# A nanobody against a carboxymuconolactone decarboxylase-like protein

Our target is a carboxymuconolactone decarboxylase-like domain-containing protein from Mucorales: MTTLNFPQDIPHVYRLVEESIDTSSESEEQKLLDKVQVTMRLREGLLKTFIASGFPKTINALQHLSSATPDEVRAHLTNTPIRSEQSWEEVQDQRERGRALFGKIYERHTHRILNNMHTFYPDLAQAALHQLYGPILSETSVINARETSLVVVAGLMAQDLPDQLRGHVYGAIHNGSTKDELNRVEKLVGLLSSHYQVDYKPPSKL

Our starting binder is this nanobody: QVQLVESGGGLVQPGRSLRLSCAASGYTSKFVFYAWYRQAPGKQRELVASIINGGGTVYADSVKGRFTISRDNGKNTVYLQMNSLKPEDTAVYYCNVNFNDYWGQGTQVTVSS

Backbone model:
């Protein structure tokens, strides 16, 4: 929805999930926690779409999610950044996490890909590692590396970026995704693209 | 590999206090969510208390005002301070981290004369 620029439908998805939680046999306290968890996971997933959607679309998506979030749930959400930058050590830890994630995605190709980006513009390689992979993608306290890869793959499929998509499909498998999960993601992107009447070019191979 | 080690359980008289601890090892990132659950014999596991780092706390109605959940700012450690213990609080207490992702082995709390 975010990458396709239809963030106004996010509240509808939120209400469907909320309804499913409300009809469970759980206690009212557990229902509240389940809603808090889903909201935190949606916030994190939408932030991670930044790599594919860009900042304006990510802002709009998070605004719609915030508007759909009940006050009781909002009161329990974090109001400080999960990504702590209180010391140079914490910043360095984020940078090391990002380099490790990059290496897991691209494995034996890691050095070549980093060198190519450096050749294009040294700041591109640095920005990828220190601004994207470090703080945004490598944070796994809410959404793990497998789930992060699925979010990124979905965004790249929606934008028809086959070279970037291929790398992240392999990276998703390296982070524990199955081919069945990737095929289900492709089907979902195709259904949403058809629903919104958007040109979609499915990847030739996953 | 994440391991959760609970401590502080035991046998106590009604009206007394215990402090449970749960320390995570094998993972260096900070978790966002910590909870204590309990399960009495023949009953379903139930939420006792939860805390979100930088966010809110939730307490079961049966423990509000008596139990306090807290965490160590610098470590992946969560505590449960249990005051004014009642026989109804007798259960195995489980540490839960990152919502349903990681569970401790449980520690027995028994409240009896």

The site combines helical target residues, including E29, Q30, L33, Q37, M40 and H76, with loops at L77–S84 and T140–V142. Numbering runs sequentially along each chain, without an antibody scheme. All structures and effects here are computed rather than measured, with each outcome resting on how a model rates the predicted interface.

At the outset, the nanobody's F33, L47, S50 and V58 gather around target L33, while its V32, I52 and F99 meet target M40. Its CDR2 backbone hydrogen-bonds to target H76 and N79. This design is the current lead until a mutant outperforms it.

## CDR2 and its neighbours

We begin with F33→M and G56→P, and predicted binding is weaker. In CDR1, the phenylalanine rested against target L33, which methionine only grazes. In CDR2, proline leans on target H76 but has no amide hydrogen to donate, which may explain why glycine's backbone hydrogen bond to that residue disappears.

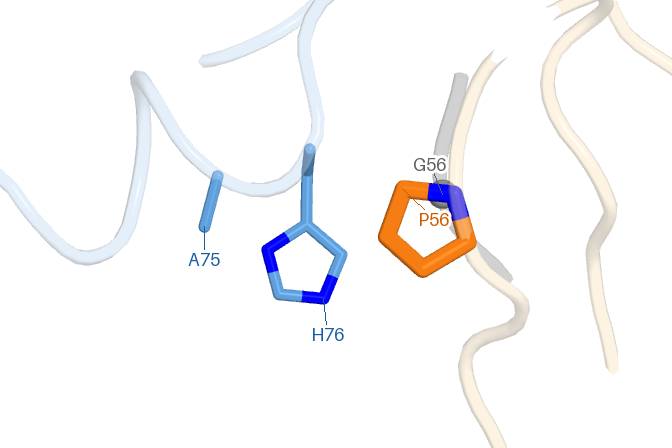
G56→P beside target A75 and H76, with the old side chain gray, the new one orange and target residues blue. Throughout, dashed lines are the polar contacts of just the one model drawn; the text counts only contacts that most of the models share.

Combining F33→M with N53→G and G55→D is predicted to weaken binding. Methionine does reach target L33 here, and position 53 still just brushes target T78. But the aspartate finds no steady partner, and the backbone bond from binder G54 to target N79 goes, as does the bond from binder Y27 to target T140.

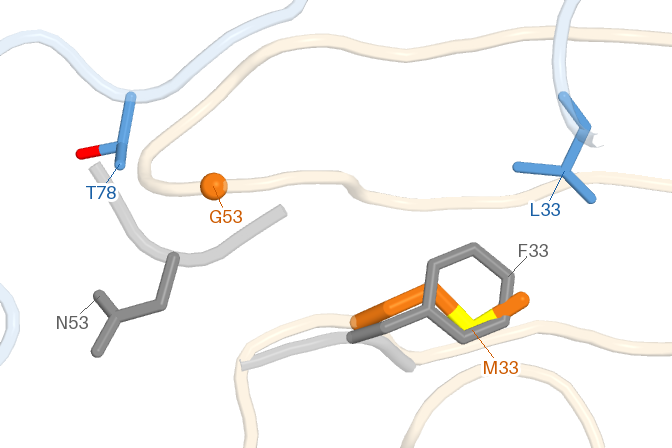
F33→M and N53→G with target L33 and T78.

With S50→I and G55→A, predicted affinity falls sharply. The small serine sat against target L33, and the glycine skimmed target H76–T78. Either substitution might crowd its surroundings, but the model cannot place this mutant reliably, so that remains a guess.

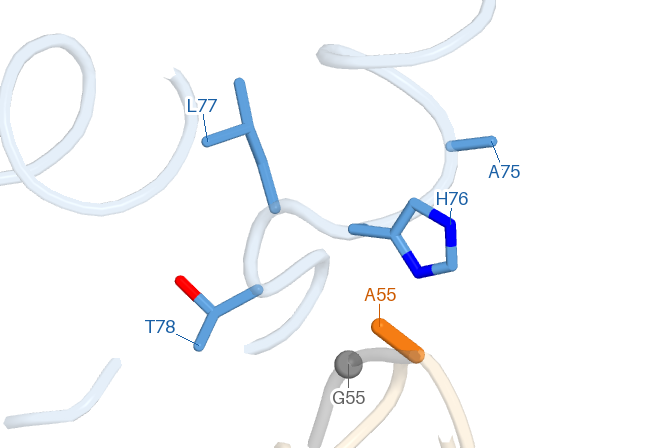
G55→A beside target A75, H76, L77 and T78.

The mutant carrying G55→F and F99→W is expected to be a much weaker binder. It puts a ring into the CDR2 turn and enlarges the CDR3 ring that lay on target Q37 and M40. No trustworthy complex emerges to tell us which matters.

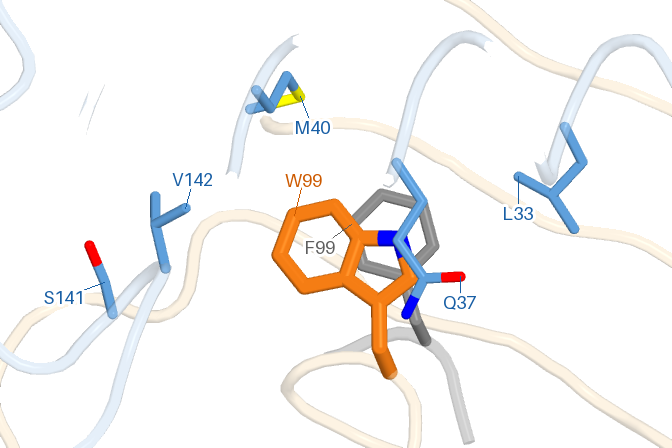
F99→W with target L33, Q37, M40, S141 and V142.

Next, I52→L with G54→L is predicted to diminish binding greatly, and the binding mode is again uncertain. Binder I52 touched target M40, while G54 bonded to target N79 through its backbone. Glycine allows backbone angles that leucine disfavors, so a strained turn is one possibility.

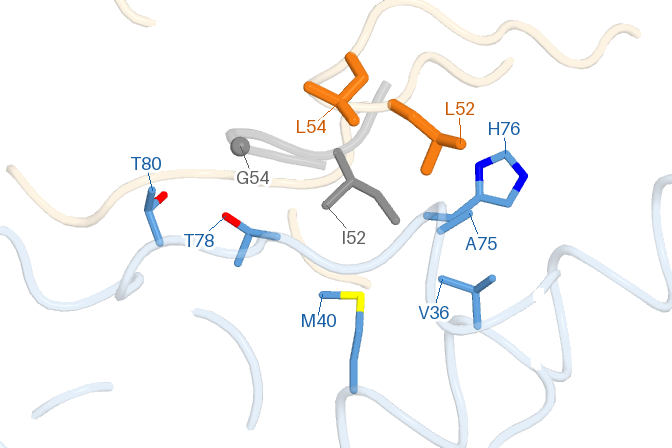
I52→L and G54→L near target V36, M40, H76 and T78.

## The hydrophobic face around target L33 and M40

Now take G55→D, V58→I and F99→W together: predicted binding is about unchanged. Where valine met target E29 and L33, the longer isoleucine reaches L32, L33 and H76. Tryptophan keeps phenylalanine's partners, target Q37 and M40. The aspartate hydrogen-bonds to target T78 and N79, and binder N53 also makes new bonds, but the backbone pairings of binder G54 and G56 are lost. Gains and losses may cancel, and we keep the starting design.

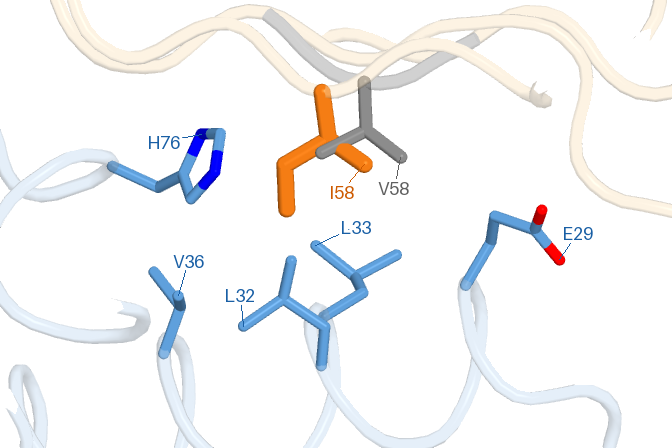
V58→I among target E29, L32, L33, V36 and H76.

For V32→H with G55→L, predicted binding is far weaker. The CDR1 valine nestled among target M40, I82 and S141, a largely nonpolar spot that may not suit histidine. Leucine also adds bulk to CDR2, however, and we have no dependable structure to separate the effects.

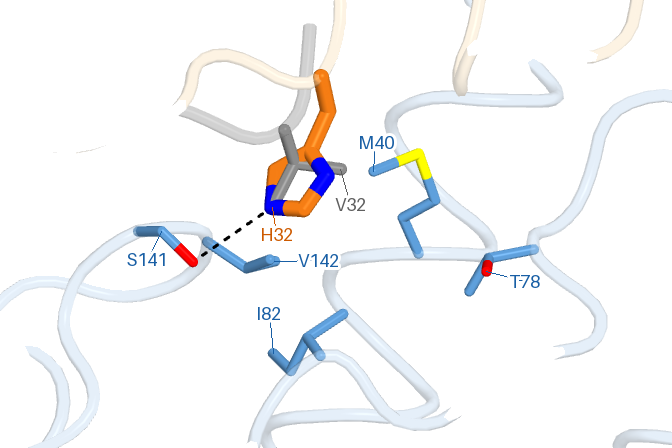
V32→H with target M40, T78, I82, S141 and V142.

Predicted affinity also drops steeply with G54→A and F99→L. Alanine adds just a methyl group to the turn beside target N79, while leucine removes the flat ring from target Q37 and M40. The model settles on no convincing arrangement, leaving either substitution suspect.

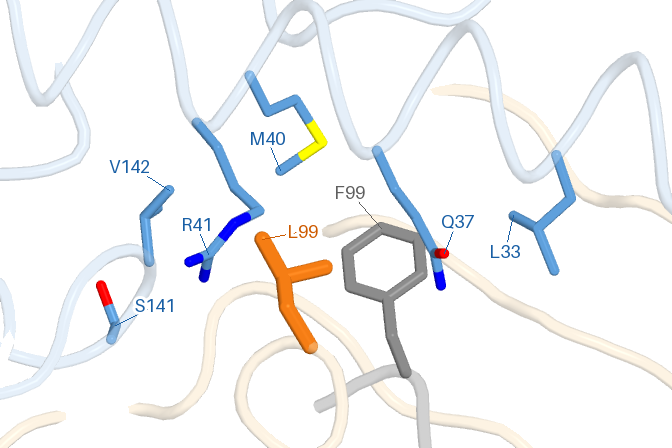
F99→L near target L33, Q37, M40 and R41.

Pairing V32→N with G54→E is predicted to weaken binding severely. An amide replaces the hydrocarbon beside target M40 and I82, and a charge enters the CDR2 turn. Both could be costly to bury, though the new contacts cannot be predicted with confidence.

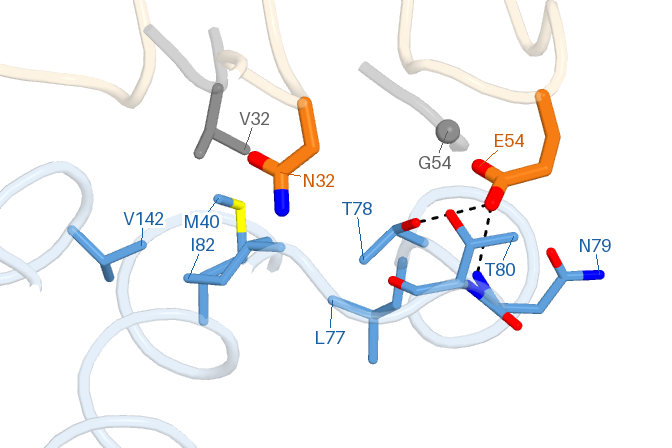
V32→N and G54→E with target M40, T78, N79 and I82.

The combination of V32→I, V58→I and F99→W is expected to be a stronger binder. I32 keeps target I82 and S141 and trades M40 for T78. I58 again spans target L32, L33 and H76, and W99 covers target Q37 and M40. Slightly larger hydrophobic side chains plausibly fill this surface better, even though binder N98 loses its hydrogen bond to target S141. We cannot credit any one substitution, and all three pass into the current lead.

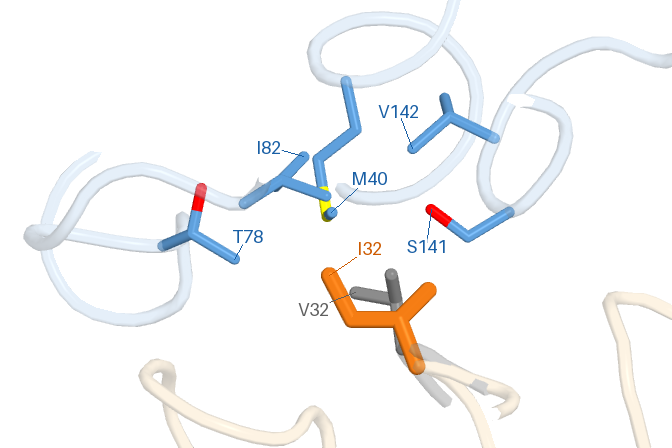
V32→I with target M40, T78, I82, S141 and V142.

## CDR1 and the edges of the site

On that background, T28→E with F33→M is predicted to boost binding. Neither substitution explains this directly: position 28 has no steady contact before or after, and methionine makes less contact with target L33 than phenylalanine did. Nearby, though, binder K30 gains a hydrogen bond to the backbone of target I82 and a salt bridge to target E139, while approaching the like-charged target R97. CDR1 may be settling differently. F33→M appeared in two mutants with weaker predicted binding, so its own contribution is unclear. Both substitutions join the current lead.

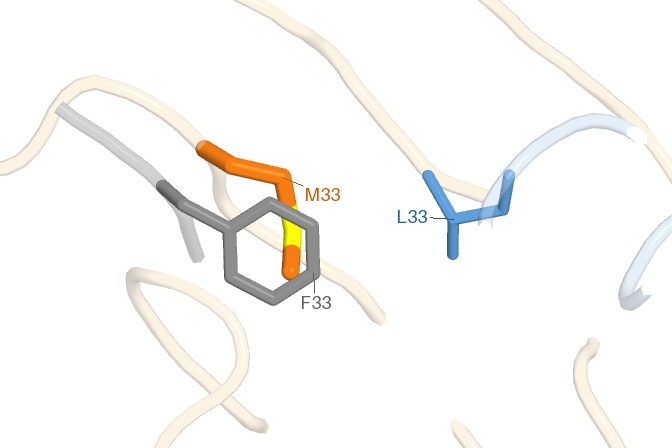
F33→M beside target L33.

Introduce G54→Y and I58→E, and predicted affinity falls a long way. Tyrosine retains a backbone bond to target N79 and adds contact with T80. Glutamate hydrogen-bonds to target H76, but gives up isoleucine's contact with L33 and puts a negative charge next to target E29. Repulsion and poorer hydrophobic packing are likely contributors, although the tyrosine may share the cost.

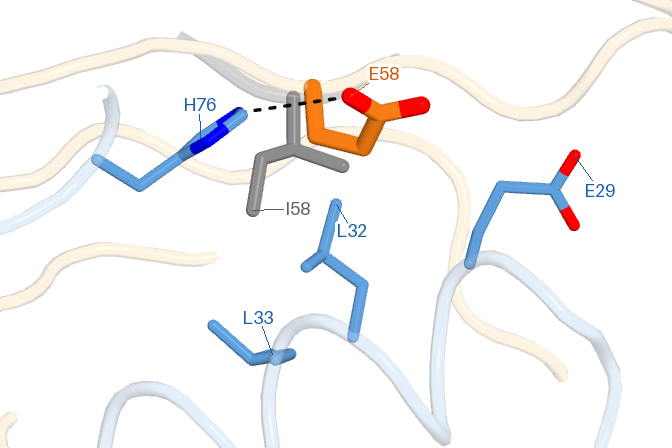
I58→E among target E29, L32, L33 and H76.

With S50→G and Y59→E, predicted binding holds roughly steady. Removing the serine side chain loses its contact with target L33, but binder M33 now lies against that leucine, perhaps compensating. Position 59 hardly reaches target E29 as either tyrosine or glutamate, which may be why a charge is tolerated here. Neither substitution is kept.

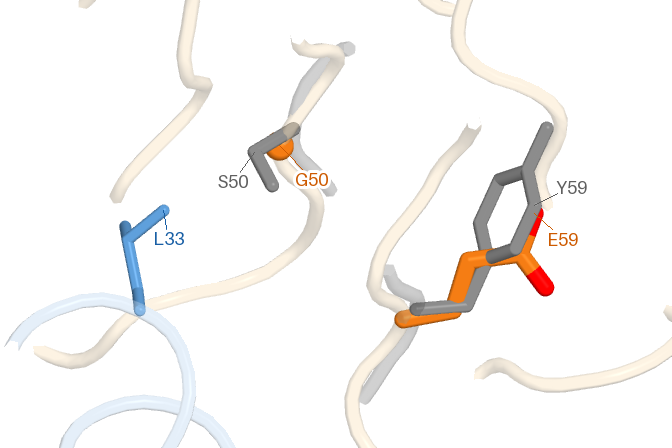
S50→G and Y59→E with target L33.

Making S29→P and F31→I in CDR1 is predicted to strengthen binding. Serine only brushed target T140, whereas proline sits against it and may also stiffen the loop. Position 31 has no lasting target contact either way. Binder N98 recovers its bond to the backbone of target S141, and binder K30 leaves both target R97 and E139, so that salt bridge appears dispensable. This mutant becomes the current lead.

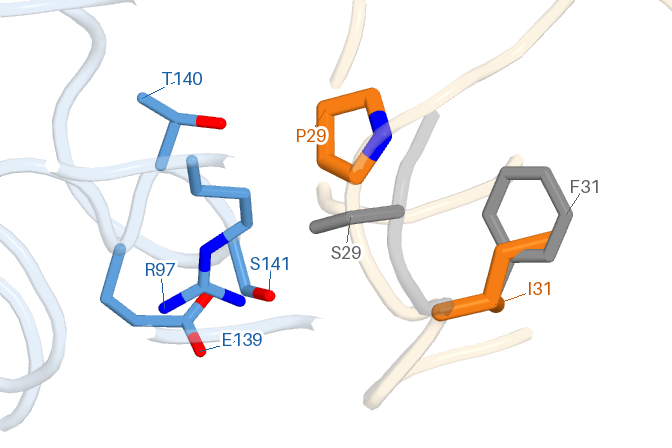
S29→P and F31→I near target R97, E139, T140 and S141.

The mutant with P29→R and G54→D is expected to be a weaker binder. Arginine still lies on target T140 and adds a bond to its backbone. Aspartate, where glycine bonded to target N79, engages T78, N79 and T80. Yet binder I32 loses target I82, and binder N98 loses target S141. The new polar contacts apparently do not make up for what is disturbed, and the current lead stands.

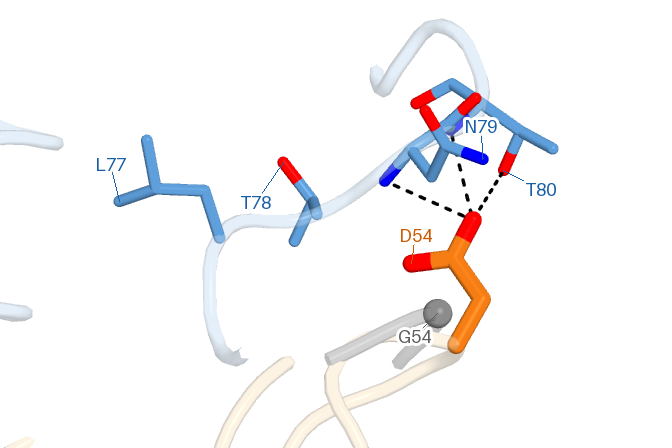
G54→D beside target L77, T78, N79 and T80.

## The whole interface

The best design carries T28→E, S29→P, F31→I, V32→I, F33→M, V58→I and F99→W. Its interface is modelled with confidence, and its predicted binding is far stronger than that of the starting nanobody.

Here is its sequence: QVQLVESGGGLVQPGRSLRLSCAASGYEPKIIMYAWYRQAPGKQRELVASIINGGGTIYADSVKGRFTISRDNGKNTVYLQMNSLKPEDTAVYYCNVNWNDYWGQGTQVTVSS

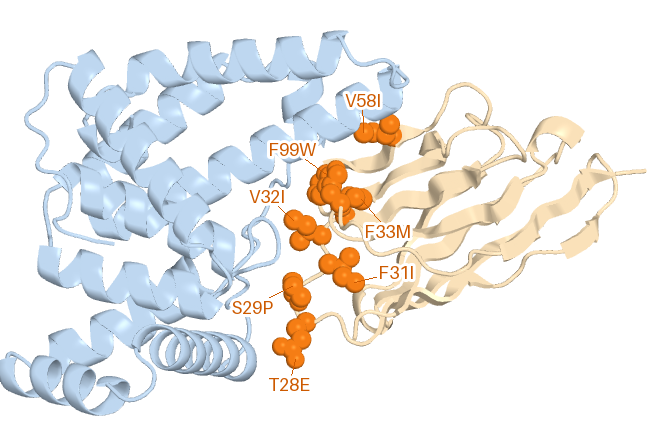
The final complex, with the target pale blue, the binder pale orange and side chains that differ from the start as orange spheres.

So what does this target want? The predictions favor a hydrophobic core: binder I32 against target M40 and I82, binder I58 against target L32, L33 and H76, and a large aromatic, W99, across target L33, Q37 and M40. Binder L47 and a small residue at 50 flank target L33, and binder I52 meets target V36.

Around that core, the favored design places proline at binder position 29 against target T140. Hydrogen bonds run from binder K30 to target I82 and S141, from binder N98 to target S141, and from binder Y37 to target Q30. Glycines at binder positions 54 and 55 let the CDR2 backbone bond to target N79 and H76.

The predictions argue against replacing the glycines at binder positions 54–56. Every mutant altering G54 has weaker predicted binding, and none altering G55 or G56 improves it, though each carries other substitutions too. With the same caution, they disfavor polar side chains at binder position 32, bulk at 50, and an acid at 58 beside target E29. Here they tend to favor snug nonpolar packing and an undisturbed CDR2 turn over extra side-chain hydrogen bonds.